The target was an HTH marR-type domain-containing protein from an unclassified Novosphingobium.

Target sequence: MLEYAPYLFRSIANRLGQADSSYLAQNFGVGLNEWSCIALLALEPNIPATRICDVSGFDKGVISRSINSLETKGLVRGALAPNRSRLRLINLTPDGWRLYHETRAYAREREERLLAGLSKAERVNLTRMLNVVHANMRKSEGS

Starting minibinder: MRVDDPGAQIVFRRAFRAADEIPGPESDAAFRAFRIFLEEAERTGDVEAAARRFFRELRRLRRRQ

In silico complex, binder last:
């Protein structure tokens, strides 16, 4: 039915976000945007908020509020970069790493449900194609 | 180094990935070791020493057949 890929991406993302938000709030006291920041920092630590915006696709205000909330909860910490007096680099605290670990089983189960019916080879190829599309979006945004 | 040092984050990520790679029933033991690593790093302020103990434990888990 749907042959327009951008619409499919939006529909899938909205549905995943609704389910994930309820689970994360009830079990871990964090929102989806907050968890997205935690997950990215686990994969790519010691980065500024602008990098988080670039990868996540969320605007600067959403990311700024999420980081401030996570700092209040003791899950992330920002510090000024050496030799760059206004560049803040964001990292998980040990409590942030514990939360990321505790969400691991849910994240793996969610991925399995989403990708059910795809072979291992198809899943690898899907991820490759999605990264190409993701890179194209970033080029069209001017970098 | 201390837990709030930016360099510690590289160590935390490496430790998490190493635990995550341990398959099957050993996965629980690997992540218990990861929790102990985090606790010791916080308590002692010595991330490298805690990491050495953690990776030593992971090597033992891999050798237990």
């Amino acid at each position: 039915m749907l042959e327009y890929a951008p619409y499919l991406f939006r529909s899938i993302a909205n549905r995943l976000g609704q389910a994930d938000s309820s689970y994360l709030a009830q079990n871990f006291g964090v929102g989806l945007n907050e968890w997205s920041c935690i997950a990215l920092l686990a994969l790519e630590p010691n980065i500024p908020a602008t990098r988080i915006c670039d990868v996540s696709g969320f605007d600067k205000g959403v990311i700024s509020r999420s980081i401030n909330s996570l700092e209040t909860k003791g899950l992330v910490r920002g510090a000024l970069a050496p030799n760059r007096s206004r560049l803040r680099l964001i990292n998980l605290t040990p409590d942030g790493w514990r939360l990321y670990h505790e969400t691991r089983a849910y994240a793996r189960e969610r991925e399995e449900r989403l990708l059910a019916g795809l072979s291992k080879a198809e899943r690898v190829n899907l991820t490759r194609m999605l990264n190409v599309v993701h890179a194209n979006m970033r080029k069209s945004e001017g970098s | 180094m201390r837990v709030d040092d930016p360099g510690a984050q590289i160590v935390f990520r490496r430790a998490f990935r190493a635990a995550d790679e341990i398959p099957g029933p050993e996965s629980d033991a690997a992540f218990r070791a990861f929790r102990i690593f985090l606790e010791e790093a916080e308590r002692t302020g010595d991330v490298e020493a805690a990491a050495r103990r953690f990776f030593r434990e992971l090597r033992r888990l891999r050798r237990r057949q």

Every structure and every verdict on binding here came from a computer model of the complex, not from measurement.

## Mutant 1: Q9R

Q9R, in the binder's first helix, was predicted to be strongly deleterious. Gln9 had packed against the target's Pro45 and Asn91 and hydrogen-bonded to its Trp97 and Leu92 backbone. The mutant could not be placed reliably, so its contacts were unknown, but a long, charged arginine may not have suited this polar site. The starting design remained the current lead.

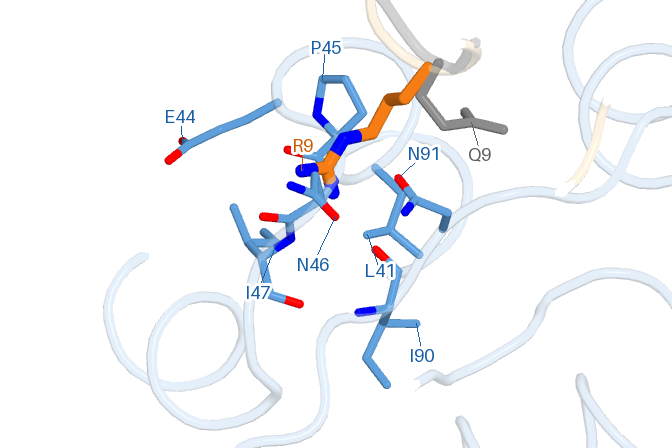
Q9R laid onto the starting pose near the target's Pro45, Asn46 and Asn91, with the old side chain gray, the new one orange and target residues blue. Each close-up shows one of several predicted models, with close polar atoms joined by dashes; the discussion ignores those that don't recur across predictions.

## Mutant 2: F16P

F16P came out far behind in the prediction and was dropped. Phe16, also in helix 1, had rested against the target's Trp97, Tyr100, His101 and Arg104. No trustworthy pose emerged for the mutant. Proline lacks the backbone NH that a helix relies on, so it may have distorted the helix as well as removing a large packing surface.

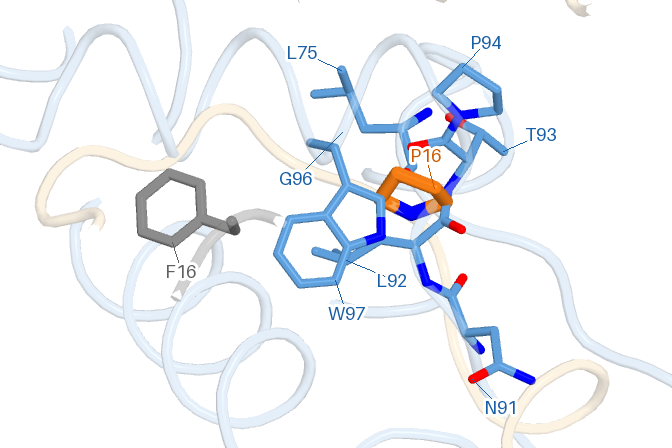
F16P laid onto the starting pose, with the target's Leu92, Pro94 and Trp97.

## Mutant 3: Q9K

Q9K was predicted to destabilize the complex severely and was discarded. Like arginine, lysine left the binder's placement uncertain. It could not accept a hydrogen bond as the Gln9 amide could, and the two results together suggested that long, positive side chains were a poor match here.

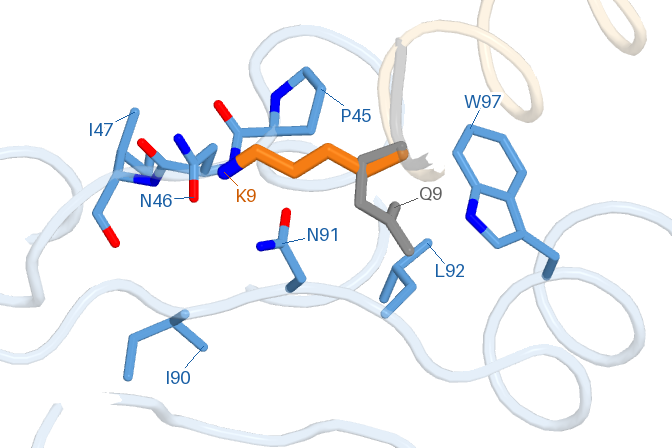
Q9K laid onto the starting pose, with the target's Pro45, Asn91, Leu92 and Trp97.

## Mutant 4: F31H

The predicted effect of F31H, in helix 2, was positive. Phe31 had only packed against the target's His101 and Arg104, whereas His31 kept that packing and hydrogen-bonded to both. A ring with polar nitrogens probably suited these polar neighbors better than a hydrocarbon ring did. The binder's Phe34 also traded contact with the target's Trp97 for His101. This mutant became the current lead.

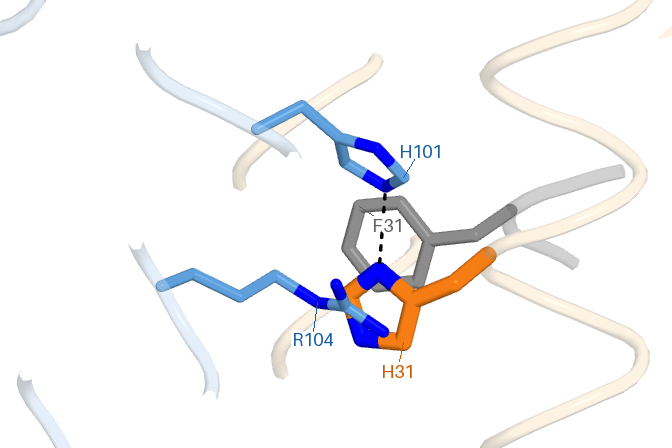
F31H beside the target's His101 and Arg104.

## Mutant 5: L38I

L38I was predicted to be neutral and was not kept. In helix 2 of the current lead, Leu38 lay against the target's Trp97 and Arg98, and Ile38 touched both plus Pro94. Either hydrophobic shape seemed to cover the patch adequately.

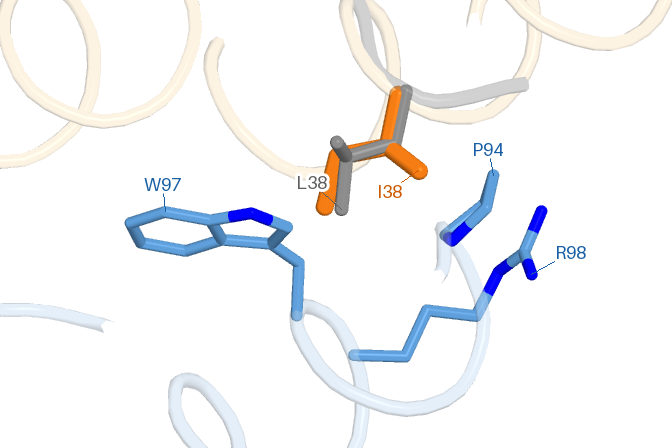
L38I with the target's Pro94, Trp97 and Arg98.

## Mutant 6: Q9N

Q9N was predicted to boost binding. Asn9 preserved the glutamine's hydrogen bonds to the target's Leu92 backbone and Trp97, along with its packing on Pro45 and Asn91, and also packed against Trp97. The binder's Asp4 and Ile10 picked up contacts with the target's Arg77 and Pro45, respectively. Asparagine offers the same amide on an arm one carbon shorter, which may have allowed a closer fit. The current lead now carried F31H and Q9N.

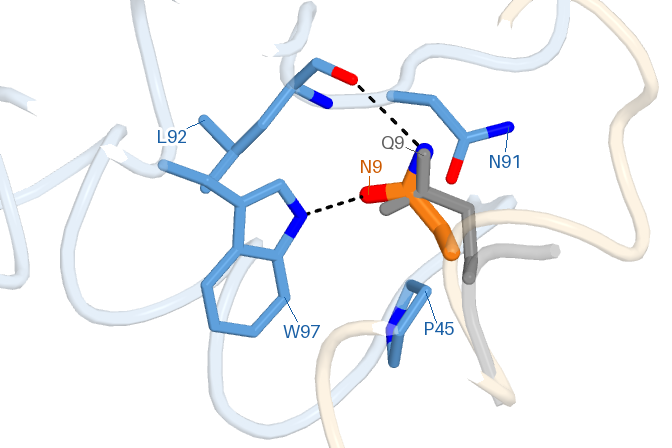
Q9N among the target's Pro45, Asn91, Leu92 and Trp97.

## Mutant 7: D4W

D4W, in the loop before helix 1, was predicted to diminish binding and was set aside. Asp4 had touched only the target's Arg77, while Trp4 also reached Thr93 and Pro94, although the binder's Ile10 lost its packing on the target's Pro45. These contacts did not clearly explain the outcome. Giving up a negative charge near an arginine may have played a part.

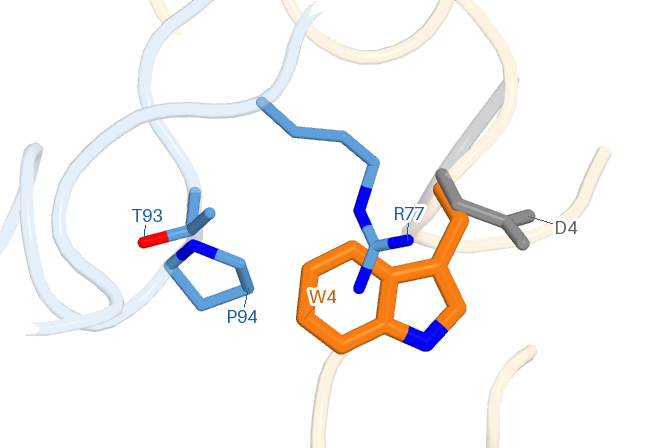
D4W near the target's Arg77, Thr93 and Pro94.

## Mutant 8: P6H

P6H, early in helix 1, came out ahead in the prediction. Pro6 had only grazed the target's Asn46 and Asn91, whereas His6 packed against Asn46 and hydrogen-bonded to it. The binder's Asp5 also gained a salt bridge to the target's Arg77 and packing on Asn91. In exchange, the binder's Val3, Asp4 and Arg13 lost their packing on the target's Pro94, Arg77 and Pro45, respectively. The new polar contacts apparently outweighed those losses, and P6H joined F31H and Q9N in the current lead.

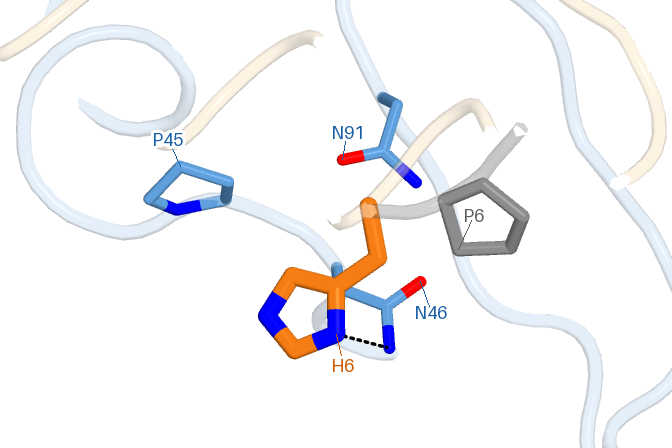
P6H with the target's Pro45, Asn46 and Asn91.

## Mutant 9: R13A

For R13A, the predicted effect was strongly negative, and the current lead stood. From helix 1, Arg13 had hydrogen-bonded to the backbone of the target's Leu43 and packed on Leu43 and Trp97. Ala13 touched Pro45 and Trp97 but lost both links to Leu43. The binder's Asp5 also came off the target's Asn91, and new contacts from His6 to the target's Asn46, Leu89 and Asn91 did not compensate. Arginine's reach to Leu43 therefore appeared important.

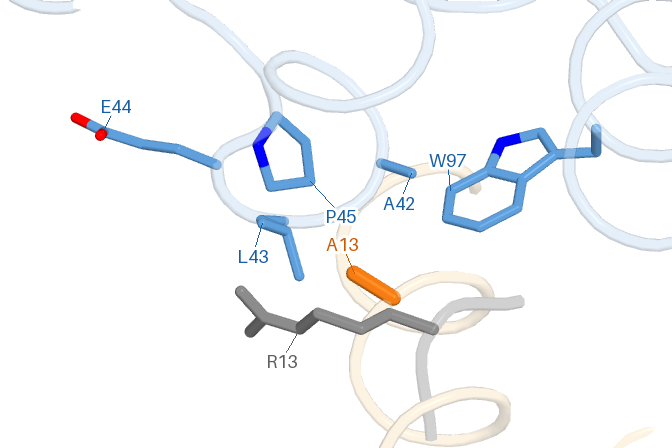
R13A with the target's Leu43, Pro45 and Trp97.

## Mutant 10: E39Q

E39Q left predicted binding essentially unchanged and was not adopted. Glu39, in helix 2, had only brushed the target's Arg98, and Gln39 did the same. With no salt bridge to break, removing the charge apparently cost little.

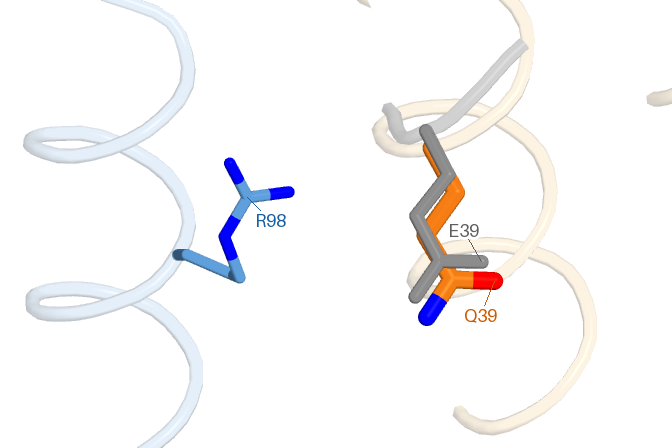
E39Q near the target's Arg98.

## Mutant 11: I10L

I10L came out level with the current lead in the prediction, so Ile10 stayed. Both side chains made only glancing contact from helix 1 with the target's Pro45, which probably left little for a change of hydrophobic shape to affect.

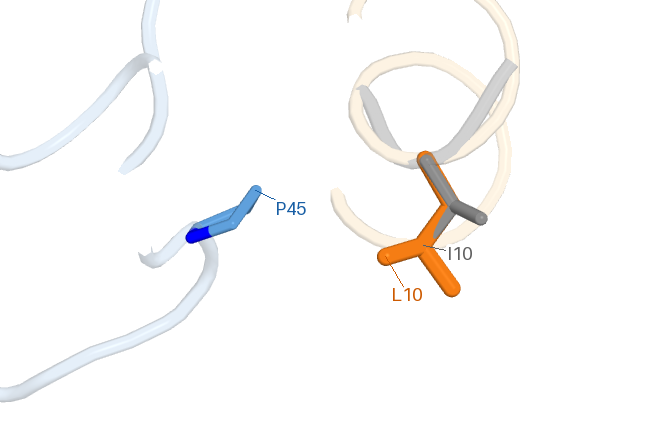
I10L near the target's Pro45.

## Mutant 12: D5A

The predicted effect of D5A was negligible, and the mutation was not carried forward. Asp5, at the start of helix 1, had packed on the target's Arg77 and Asn91 and formed a salt bridge with Arg77. Ala5 kept only the Asn91 contact. Exposed salt bridges often add little because water competes for both charges, which may have been the case here.

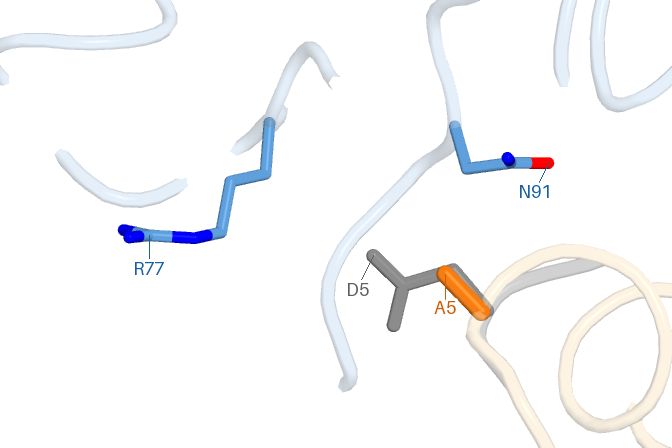
D5A with the target's Arg77 and Asn91.

## Mutant 13: R13Q

R13Q was predicted to diminish binding sharply and was rejected. Gln13 retained the hydrogen bond to the target's Leu43 backbone and the packing on Trp97, but lay against Pro45 instead of Leu43. Elsewhere, the binder's His31 gained a backbone hydrogen bond with the target's His101, and Asp5 again lost contact with the target's Asn91.

The hydrogen bond to Leu43 was evidently not enough. Both alanine and glutamine gave up the packing on Leu43 and the positive charge, so either or both could have been what made arginine valuable.

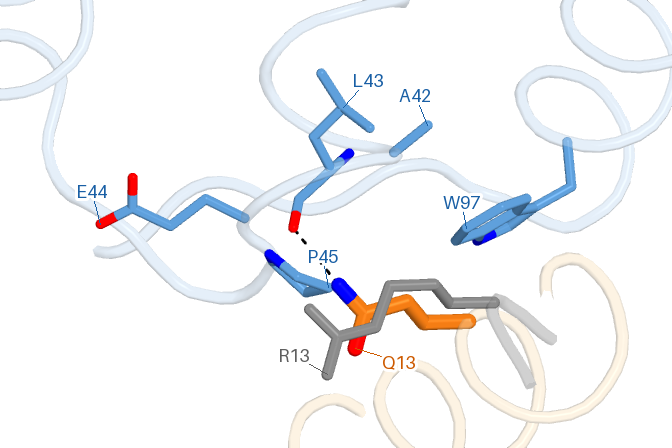
R13Q with the target's Leu43, Pro45 and Trp97.

## Mutant 14: D20R

D20R was predicted to be neutral despite reversing a charge, and the current lead was retained. Asp20, late in helix 1, had formed a salt bridge with the target's Arg108, while Arg20 made no lasting contact with the target. The bridge seemed dispensable, and the flexible arginine may simply have turned toward solvent.

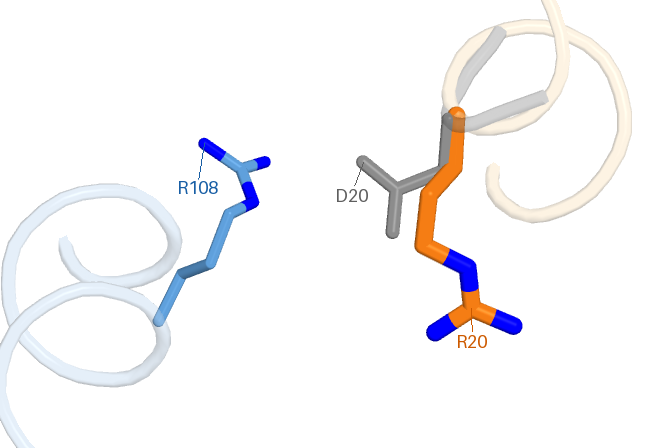
D20R near the target's Arg108.

## Mutant 15: H31Y

H31Y was predicted to destabilize the complex, so His31 remained. Histidine had packed on and hydrogen-bonded to the target's His101 and Arg104, whereas Tyr31 only packed on His101. The binder's Arg13 regained the target's Pro45 and Asp20 bridged to the target's Arg104, without making up the difference. Neither phenylalanine nor tyrosine formed histidine's hydrogen bonds, which suggested that a compact ring with well-placed polar atoms mattered more than aromatic bulk.

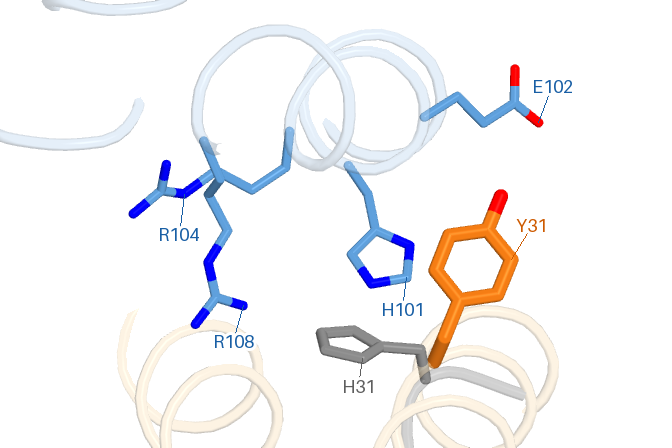
H31Y with the target's His101, Glu102, Arg104 and Arg108.

## Mutant 16: E42F

E42F came out behind in the prediction and was not kept. Glu42, in helix 2, had packed on the target's Pro94 and formed a salt bridge with Arg98, while sitting near the like-charged Asp95. Phe42 kept only the Pro94 contact. Losing the bridge probably cost more than relieving the repulsion gained, although a bulky hydrophobic ring may also have been ill-suited to these charged surroundings.

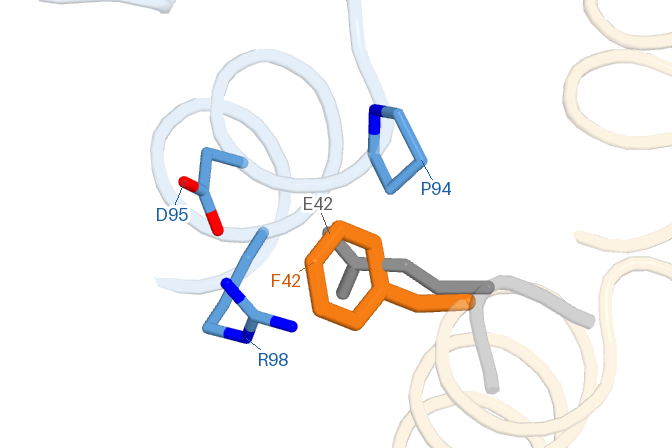
E42F with the target's Pro94, Asp95 and Arg98.

## Mutant 17: D20S

D20S made no real difference to predicted binding and was left out. Ser20 lost the salt bridge to the target's Arg108 and found no stable partner, while the binder's Phe34 regained contact with the target's Trp97. Negative, positive and small neutral side chains had now fared alike at position 20, suggesting that it contributed little.

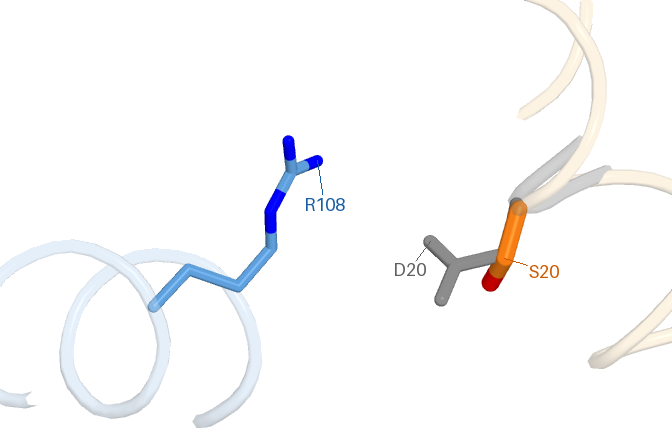
D20S near the target's Arg108.

## Mutant 18: F16L

F16L was predicted to be neither beneficial nor deleterious, and Phe16 was kept. Leu16 still packed on the target's Trp97, Tyr100 and Arg104, but no longer on His101. The binder's His31 lost its hydrogen bond and packing with the target's Arg104, while Asp20 gained a salt bridge to that arginine and Asn9 gained packing on the target's Trp97. These shifts may have offset one another. Unlike proline, leucine is both bulky and comfortable in a helix, and it showed that the model did not require an aromatic ring here.

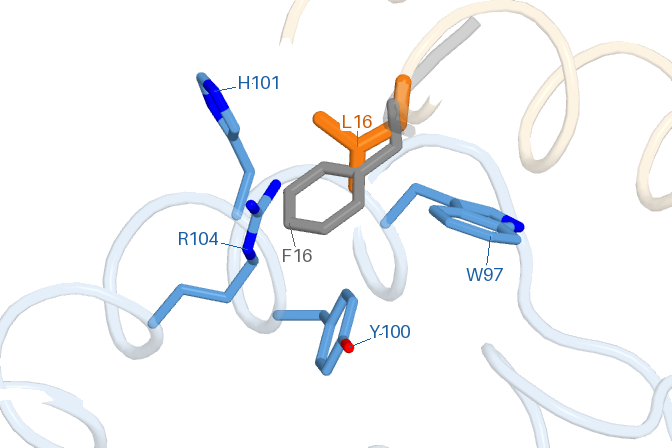
F16L among the target's Trp97, Tyr100, His101 and Arg104.

## The final design

The best design combined P6H, Q9N and F31H. It came out far ahead of the starting minibinder in the prediction, with a confidently modeled interface.

Final sequence: MRVDDHGANIVFRRAFRAADEIPGPESDAAHRAFRIFLEEAERTGDVEAAARRFFRELRRLRRRQ

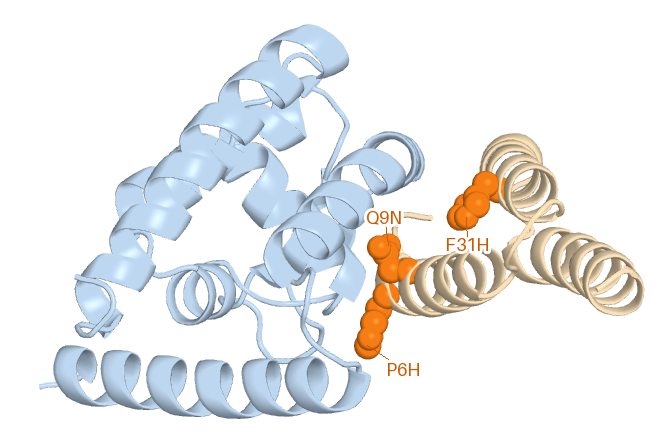
The whole final complex, with the target pale blue, the binder pale orange and the side chains changed by P6H, Q9N and F31H as orange spheres.

## What this target wanted from a binder

The predictions favored hydrophobic cover around the target's Trp97, supplied by the binder's Phe12, Phe16 and Leu38. Leucine served equally well at position 16, as did isoleucine at 38, and position 12 was never varied.

Around that patch, they favored specific polar side chains. Binder position 9 did best with a short amide, hydrogen-bonded to the target's Leu92 backbone and Trp97. Position 13 called for arginine, which both packed on the target's Leu43 and bonded to its backbone. Histidine was preferred at position 31, facing the target's His101 and Arg104, and at position 6, facing its Asn46. Glutamate at 42 paired usefully with the target's Arg98, whereas the salt bridges from binder positions 5 and 20 appeared optional, and conservative swaps at 10 and 39 changed little.

The predictions argued against long, positive side chains at binder position 9, proline at 16, shorter uncharged residues at 13, larger aromatic rings at 31, and bulky aromatics in place of the acids at 4 and 42.